Substitutions in a 64-residue minibinder against a 3CxxC-type domain-containing protein from Clonostachys

Target, 3CxxC-type domain-containing protein (the sequence may be one domain of it): MPQNKKRTYPSWSMFPEHHASVSDELAISGLHFQFNEDDDEDSCSQDYDTNIMGRFRCRRGNCKTQGWSSKRIAITIRRYHPASYNVRVYHQRCKGCNGLSRPDLDVQSYVDRITYRLKKWNGIPVETPVYFGESNAPHEERLCEGCKTGHCTQSGGRVATFPDYW
Starting minibinder design: WEDLDDDIEFYFRQFQRYLERQGRDEFSAEDLLEWLRSDDDYDDDDFDAEMYRKLLEYFRARRR

Computed backbone of the complex, before any changes:
Amino acid sequence: MPQNKKRTYPSWSMFPEHHASVSDELAISGLHFQFNEDDDEDSCSQDYDTNIMGRFRCRRGNCKTQGWSSKRIAITIRRYHPASYNVRVYHQRCKGCNGLSRPDLDVQSYVDRITYRLKKWNGIPVETPVYFGESNAPHEERLCEGCKTGHCTQSGGRVATFPDYW
Amino acid sequence: WEDLDDDIEFYFRQFQRYLERQGRDEFSAEDLLEWLRSDDDYDDDDFDAEMYRKLLEYFRARRR
């Protein structure tokens, strides 16, 4: 049953409560931004559409669909001069009742996307993370390193066109 | 194109955090696929399959 979405259920939200986590991460790189709760498209200097992760709960207590998760929650990151930003986090509809739901965010995914984008917009080199937890070829994958120089051929029989990175 | 690189690195980081929360230091290709498919997302199987291939290639390239 469709709802009156304009009066009751907005299609997106902001999460200013997560700004502290964004600010802490940016401070490591010497960046300082304020969160701008005014979502003014006309005054934004840059924006970027991307995705974060999180979970939704159906807002209707009698709906058989209790919740769902997503790795592709849509967001729009907006930058404003001199140094502020906001994030529009889009809601999703319950498959069972079609009602809009505001997500419970995976906060680390939110912080990662926003800080990455703000760093790139400010010309700060983006650090490649150092990963030691899963560095070896897993026994089960038995990754074949026969292709040391850009070969994309897997054992097992597809003819691959080599990407050439000239 | 930065958008492509941003997504691969983003999901790589999220999967690594998922493994760390599980106390794990190894994974199989099946673990990655199951993680990608674990959501009741609106996205169809095409997204999961494409990201799976990209992430496996990314992991393999970084093992050197």

The site on the target combines helix residues (Q108, S109, D112, R113, Y116, R117, K120), strand residues (including Y48, T50, W68, S69, S70 and Q92) and loop residues (including M53, K71, R72, K95, E127 and P129). It is rich in lysine and arginine, with a few acids and some exposed nonpolar surface. The starting binder meets it mainly through helix 1, where D6 and D7 face R117 and R113, F10 lies against M53, S109, D112 and R113, and R17 pairs with D112. W35 and the acidic loop from D39 to D43 cover the strands and K71. All structures and binding changes described here come from computational prediction, and none has been measured in the laboratory.

The first mutant carries E2D, D6H and D39N. In the starting design, E2 forms a salt bridge with the target's K120, D6 hydrogen-bonds to Y116 and pairs with R117, and D39 contacts S69, S70 and K71, with a salt bridge to K71. Mutant: E2D, D6H, D39N; predicted classification: strongly affinity-reducing. The starting design is retained. No reliable placement is predicted, so new contacts cannot be read. D6H and D39N both remove an acid that faces a basic target residue, which may contribute, but the substitutions are not separated here.

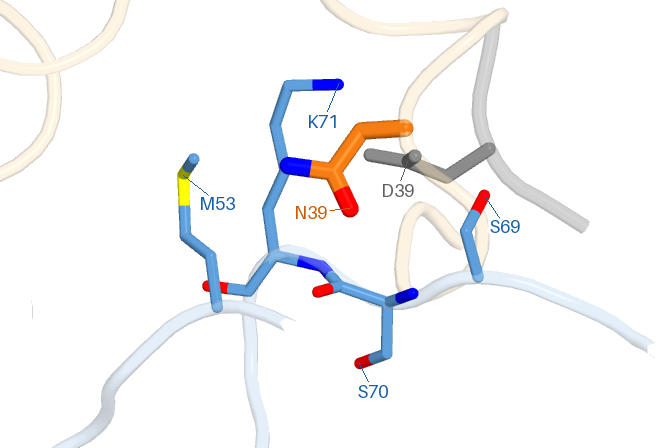
Close-up of D39N laid onto the earlier design's pose, with the old side chain gray, the new one orange and target residues M53, S69, S70 and K71 blue. Throughout, dashed lines are the polar contacts of just the one model drawn; the discussion ignores those that don't recur across predictions.

The next mutant has E2D alone, shortening the acid that pairs with the target's K120. The E2D substitution is predicted to be neutral with respect to affinity for the target, and it is not carried forward. D2 holds no lasting contact, and F27 loses its packing on E134 as the pose moves. The salt bridge at this end of the binder probably contributes little.

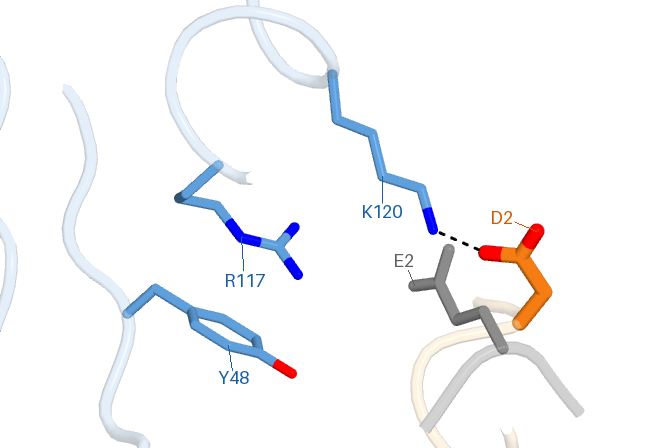
Close-up of E2D, with target residues Y48, R117 and K120.

F12M, W35V and R63P come next. F12 has no steady target contact, W35 packs on M53 and K71 and makes a backbone hydrogen bond to K71, and R63 forms a salt bridge with the target's E134. Applied to the best design so far, the three substitutions are predicted to disfavor binding strongly, and the starting design stays in place. The predicted pose is too uncertain to show new contacts. Loss of the large aromatic at 35 and of the charge at 63 are both plausible causes, but neither is isolated.

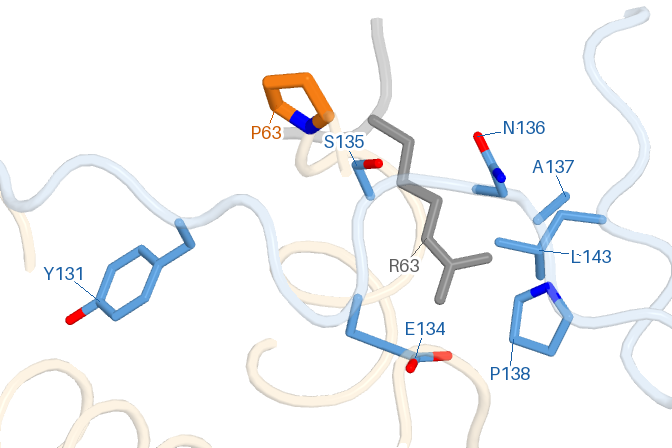
Close-up of R63P laid onto the earlier design's pose, with target residues Y131, E134, S135, N136, A137, P138 and L143.

Q14R changes a helix 1 residue that packs on the target's M53 and S109 and hydrogen-bonds to D112. The Q14R variant's affinity for the target is estimated to be far lower than that of the best design so far, so Q14 remains. R14 still packs on M53 and S109 and gains salt bridges with D106 and D112. Elsewhere, D6 loses its hydrogen bond to Y116 and F10 its packing on D112. The new contacts look favorable and do not explain so large a drop.

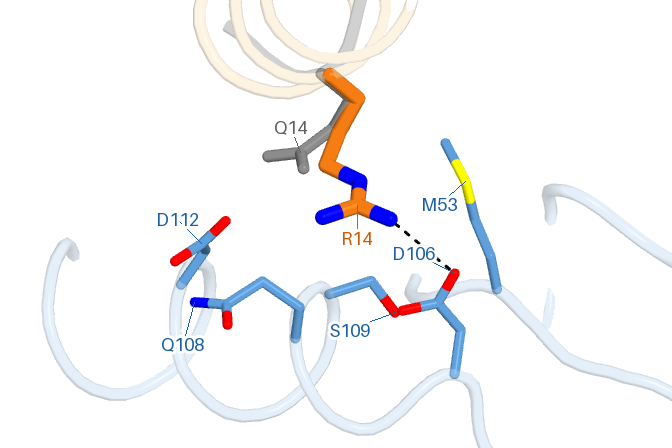
Close-up of Q14R, the old binder laid onto the new pose, with target residues M53, D106, Q108, S109 and D112.

D3V, R13Y and R17S are applied together. D3 only grazes the target's Y48, R13 lies at the margin of D112 and P129, and R17 packs on Q108 and pairs with D112. Here is the call for D3V, R13Y and R17S: predicted binding is sharply down, and none of them is kept. The model does not settle on a pose. Losing two positive charges near D112 may hurt, though the trio cannot be divided.

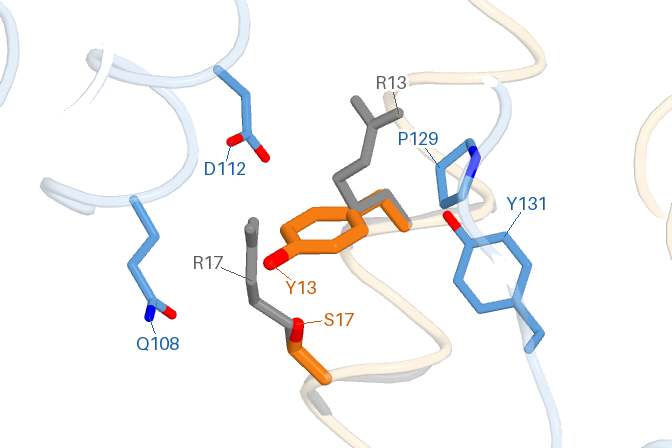
Close-up of R13Y and R17S laid onto the earlier design's pose, with target residues Q108, D112, P129 and Y131.

L36K, D39S and Y42F follow. L36 makes only marginal contact with the target's K71, D39 contacts S69, S70 and K71, and Y42 packs on R93 and K95 and hydrogen-bonds to the backbone of R93. The short version for L36K, D39S and Y42F: likely worse binding, so the starting design is again retained. K36 remains marginal, S39 keeps S69 and S70 but loses K71, and F42 packs on W68 and K95. The missing acid opposite K71 is one possible reason, as is a lysine added near that same residue.

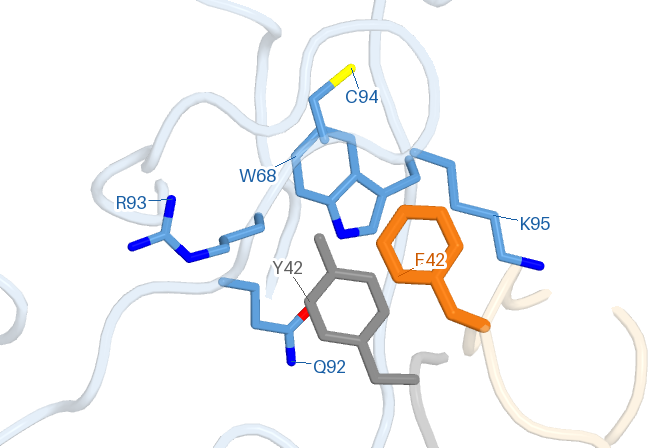
Close-up of Y42F, with target residues W68, Q92, R93, C94 and K95.

The next mutant combines D6F, F10D and R17Y. D6 bonds with the target's Y116 and R117, F10 packs on M53, S109, D112 and R113, and R17 pairs with D112. Mutant: D6F, F10D, R17Y; predicted classification: strongly affinity-reducing. It is set aside. No dependable interface is predicted. The set removes charges opposite R117 and D112 and places an acid where an aromatic packed, so several causes are possible.

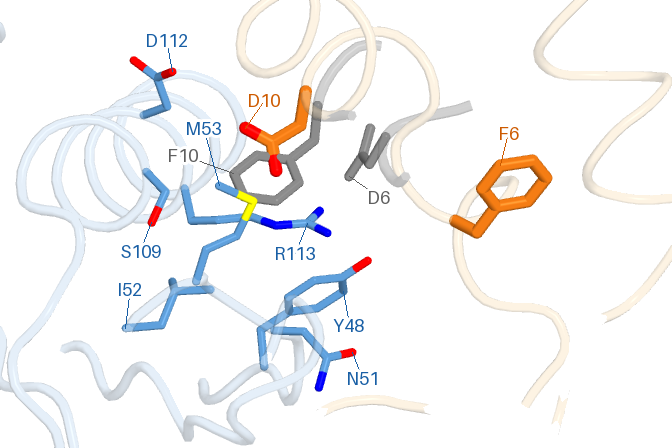
Close-up of F10D and D6F laid onto the earlier design's pose, with target residues Y48, N51, I52, M53, S109, D112 and R113.

S38M replaces a loop serine that hydrogen-bonds to the target's K71. The S38M substitution is predicted to be neutral with respect to affinity for the target, and S38 stays. M38 makes only slight contact with K71, and D39 loses its contacts with S69 and its packing on K71. R13 gains a salt bridge with D112, which may offset part of the loss.

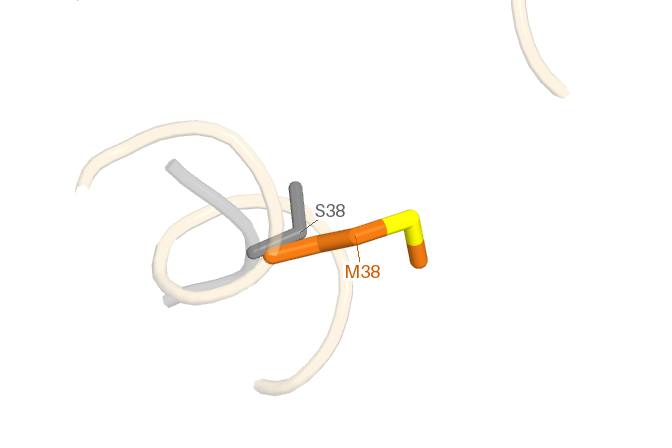
Close-up of S38M, the old binder laid onto the new pose, with no target residue close enough to be drawn.

F10R alters the helix 1 aromatic that packs on the target's M53, S109, D112 and R113. Applied to the best design so far, F10R is predicted to disfavor binding strongly, and F10 is retained. The modelled pose is no longer reliable. A charged side chain is probably a poor replacement for an aromatic against M53, and it also brings positive charge toward R113.

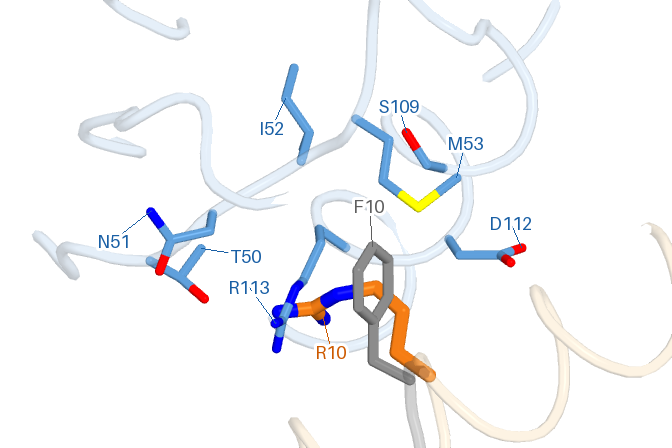
Close-up of F10R laid onto the earlier design's pose, with target residues T50, N51, I52, M53, S109, D112 and R113.

Y42T shortens a loop side chain that packs on the target's R93 and K95 and hydrogen-bonds to the backbone of R93. The Y42T variant's affinity for the target is estimated to be close to that of the best design so far, and the change is not adopted. T42 has no steady contact, but D43 gains a salt bridge with K95 and D41 a backbone hydrogen bond to it. These neighboring acidic residues may compensate.

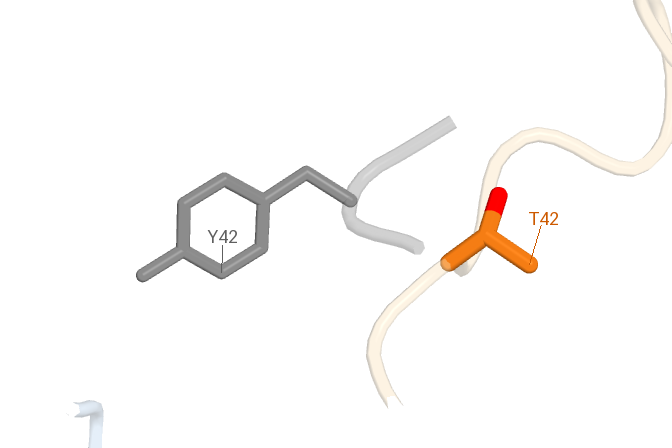
Close-up of Y42T, the old binder laid onto the new pose, with no target residue close enough to be drawn.

Y11W enlarges a helix 1 aromatic that packs on the target's K71 and hydrogen-bonds to its backbone. Here is the call for Y11W: predicted binding is flat, so Y11 remains. W11 packs on M53 and K71 without the hydrogen bond, while F27, Y42 and F47 each lose a contact. The extra aromatic surface probably replaces what the hydroxyl provided.

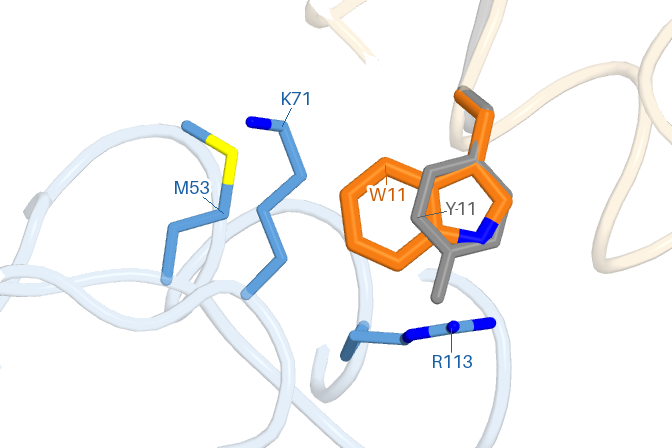
Close-up of Y11W, the old binder laid onto the new pose, with target residues M53, K71 and R113.

D6E, Q16N and E57A are introduced together. D6 bonds with the target's Y116 and R117, Q16 only grazes F132, and E57 has no steady contact. The short version for D6E, Q16N and E57A: likely better binding, and this mutant becomes the best design so far. E6 keeps the salt bridge with R117, packs on Y48 and Y116, and hydrogen-bonds to Y48. N16 makes no lasting contact, and A57 lies at the edge of Y131, F132 and E134. Elsewhere, D5 and I8 now pack on P129. The longer acid at 6 may help, but the gain belongs to the set.

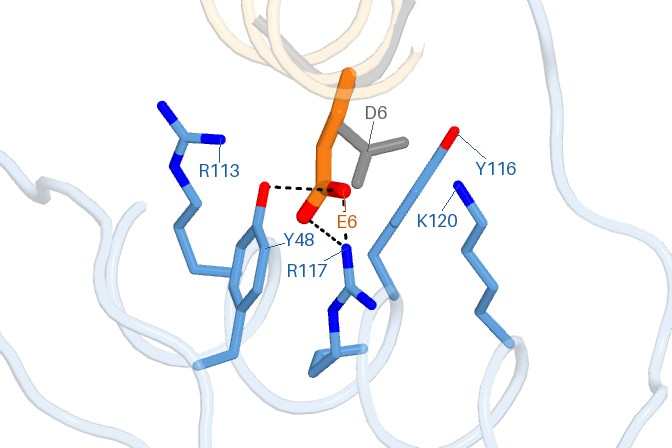
Close-up of D6E, the old binder laid onto the new pose, with target residues Y48, R113, Y116, R117 and K120.

Y11F is made on this new background, where Y11 hydrogen-bonds to the backbone of the target's K71. Mutant: Y11F; predicted classification: affinity-neutral. Y11 is kept. F11 packs on K71 instead. An aromatic ring seems adequate here, with or without the hydroxyl.

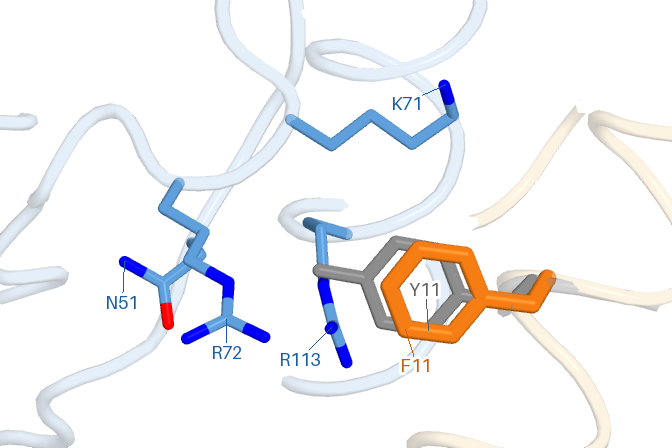
Close-up of Y11F, with target residues N51, K71, R72 and R113.

E6D restores the shorter acid at a position that now contacts the target's Y48, Y116 and R117. The E6D substitution is predicted to be neutral with respect to affinity for the target, and E6 stays. D6 keeps the hydrogen bond to Y48 and the R117 salt bridge, loses packing on Y48, and adds a salt bridge with K120. Either acid appears to suit this basic patch, so D6E alone does not clearly account for the earlier gain.

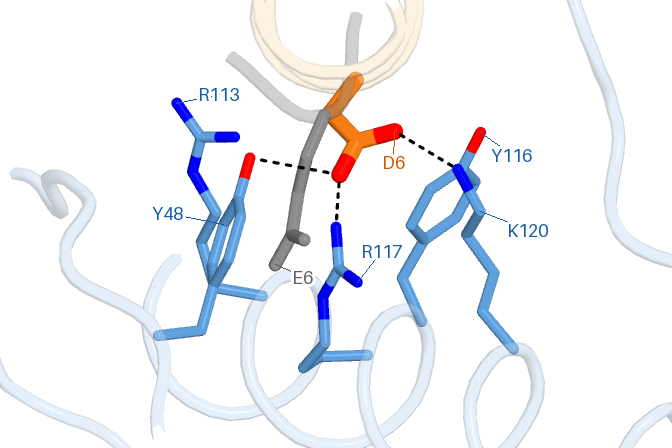
Close-up of E6D, with target residues Y48, R113, Y116, R117 and K120.

D7W, Y11Q and D39H are combined next. D7 pairs with the target's R113, Y11 hydrogen-bonds to the backbone of K71, and D39 contacts S69, S70 and K71, with a salt bridge to K71. Applied to the best design so far, they are predicted to disfavor binding strongly, and the mutant is dropped. The predicted pose cannot be trusted. Two acids facing basic residues and one aromatic are lost together, leaving their shares unknown.

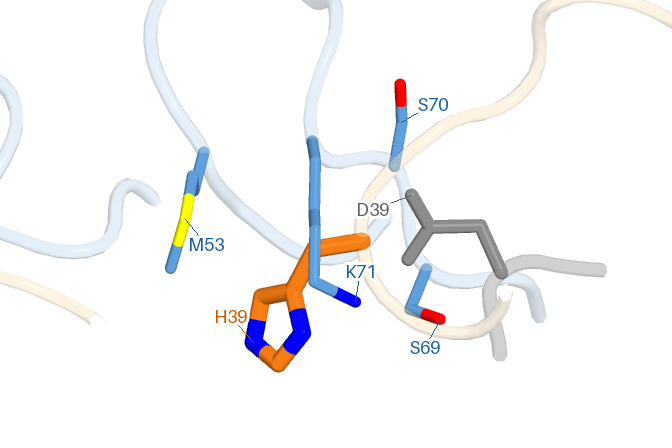
Close-up of D39H laid onto the earlier design's pose, with target residues M53, S69, S70 and K71.

E2S, D5E and Q14M form the next mutant. E2 touches the target's K120 only lightly, D5 packs on P129 and hydrogen-bonds to Y131, and Q14 packs on M53 and S109 and hydrogen-bonds to D112. The affinity of this variant is estimated to be close to that of the best design so far, which stays unchanged. S2 and E5 make no steady contact, while M14 packs on M53, S109 and D112. Nonpolar packing at 14 may make up for the lost hydrogen bond, though opposing effects within the set could also cancel.

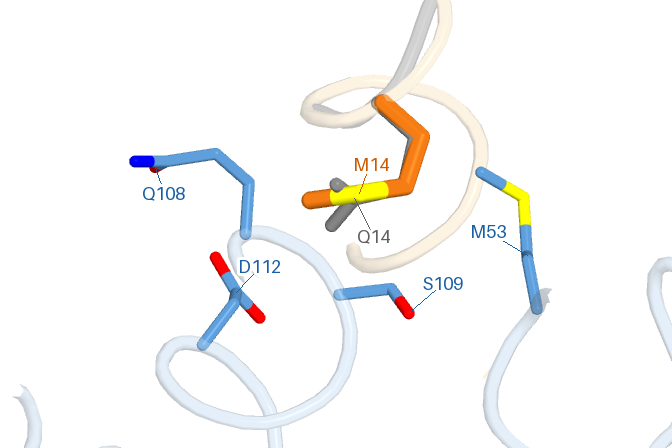
Close-up of Q14M, the old binder laid onto the new pose, with target residues M53, Q108, S109 and D112.

E6T replaces the acid that contacts the target's Y48 and Y116 and pairs with R117. Here is the call for E6T: predicted binding is down, and E6 is retained. T6 packs on and hydrogen-bonds to Y116 but loses Y48 and the salt bridge. Loss of negative charge opposite R117 is the likely reason.

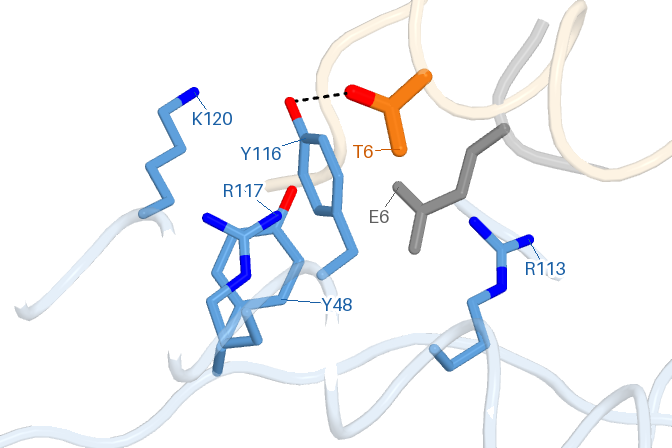
Close-up of E6T, with target residues Y48, R113, Y116, R117 and K120.

Q14R is tested again, now on the improved background, where Q14 still packs on the target's M53 and S109 and hydrogen-bonds to D112. The short version for Q14R: likely much worse binding, so Q14 stays. R14 packs on M53, Q108 and S109 and pairs with D112, while F10 loses its packing on D112 and D5 its hydrogen bond to Y131. As before, the contacts gained at 14 give no clear reason for the size of the loss.

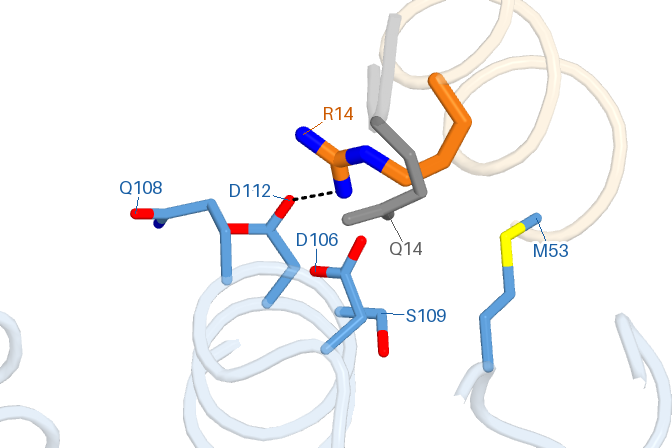
Close-up of Q14R, with target residues M53, D106, Q108, S109 and D112.

K54Q changes a helix 3 lysine that packs on the target's Y131. Mutant: K54Q; predicted classification: affinity-enhancing. It is carried forward as the new best design. Q54 has no steady contact, and D5 loses its hydrogen bond to Y131. E9 gains packing on P129, Y42 packs on Q92, and D41 makes a backbone hydrogen bond to K95. These modest shifts do not establish why the prediction improves.

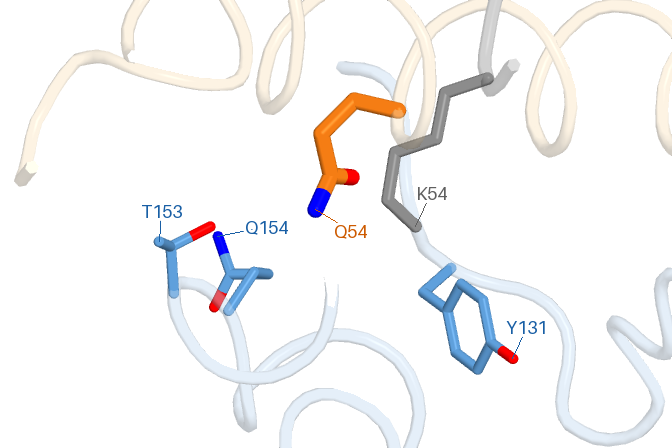
Close-up of K54Q, with target residues Y131, T153 and Q154.

The best design overall is the K54Q mutant, which differs from the start by D6E, Q16N, K54Q and E57A and is predicted to bind better than it, with a confident modelled interface.
Final minibinder design: WEDLDEDIEFYFRQFNRYLERQGRDEFSAEDLLEWLRSDDDYDDDDFDAEMYRQLLAYFRARRR

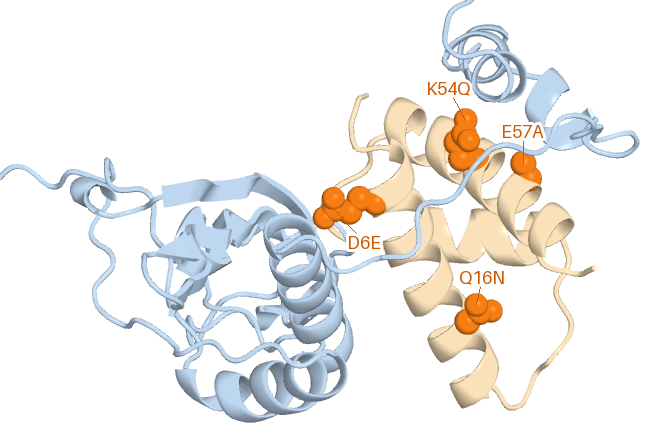
The whole final complex, with the target pale blue, the binder pale orange, and the side chains that differ from the start shown as orange spheres.

Taken together, the predictions favor a binder whose helix 1 sets an aromatic between acids. Position 10 is the clearest hydrophobic anchor: phenylalanine packs on the target's M53, S109, D112 and R113, and arginine there is strongly disfavored. Position 6 calls for an acid facing R117. Aspartate and glutamate are predicted to perform alike, whereas uncharged threonine is worse. Position 11 accepts tyrosine, phenylalanine or tryptophan beside K71, while glutamine appears only in a failed combination. Position 14 suits glutamine and perhaps methionine, but arginine is strongly disfavored on both backgrounds, even though it pairs with D112.

Other positions carry more doubt. D7 opposite R113, D39 opposite K71, R17 opposite D112 and W35 against M53 and K71 all make sensible contacts, and every mutant that changes one of them is predicted to be worse, but always alongside other substitutions. Keeping their charge or aromatic character is the cautious choice. Positions 2, 38 and 42 tolerate the single changes tried, so they seem to offer room for variation. The gain at position 54 shows that a residue touching the target is not necessarily helping. The main things to avoid are charge in place of the aromatic at 10, arginine at 14, and loss of the acid at 6.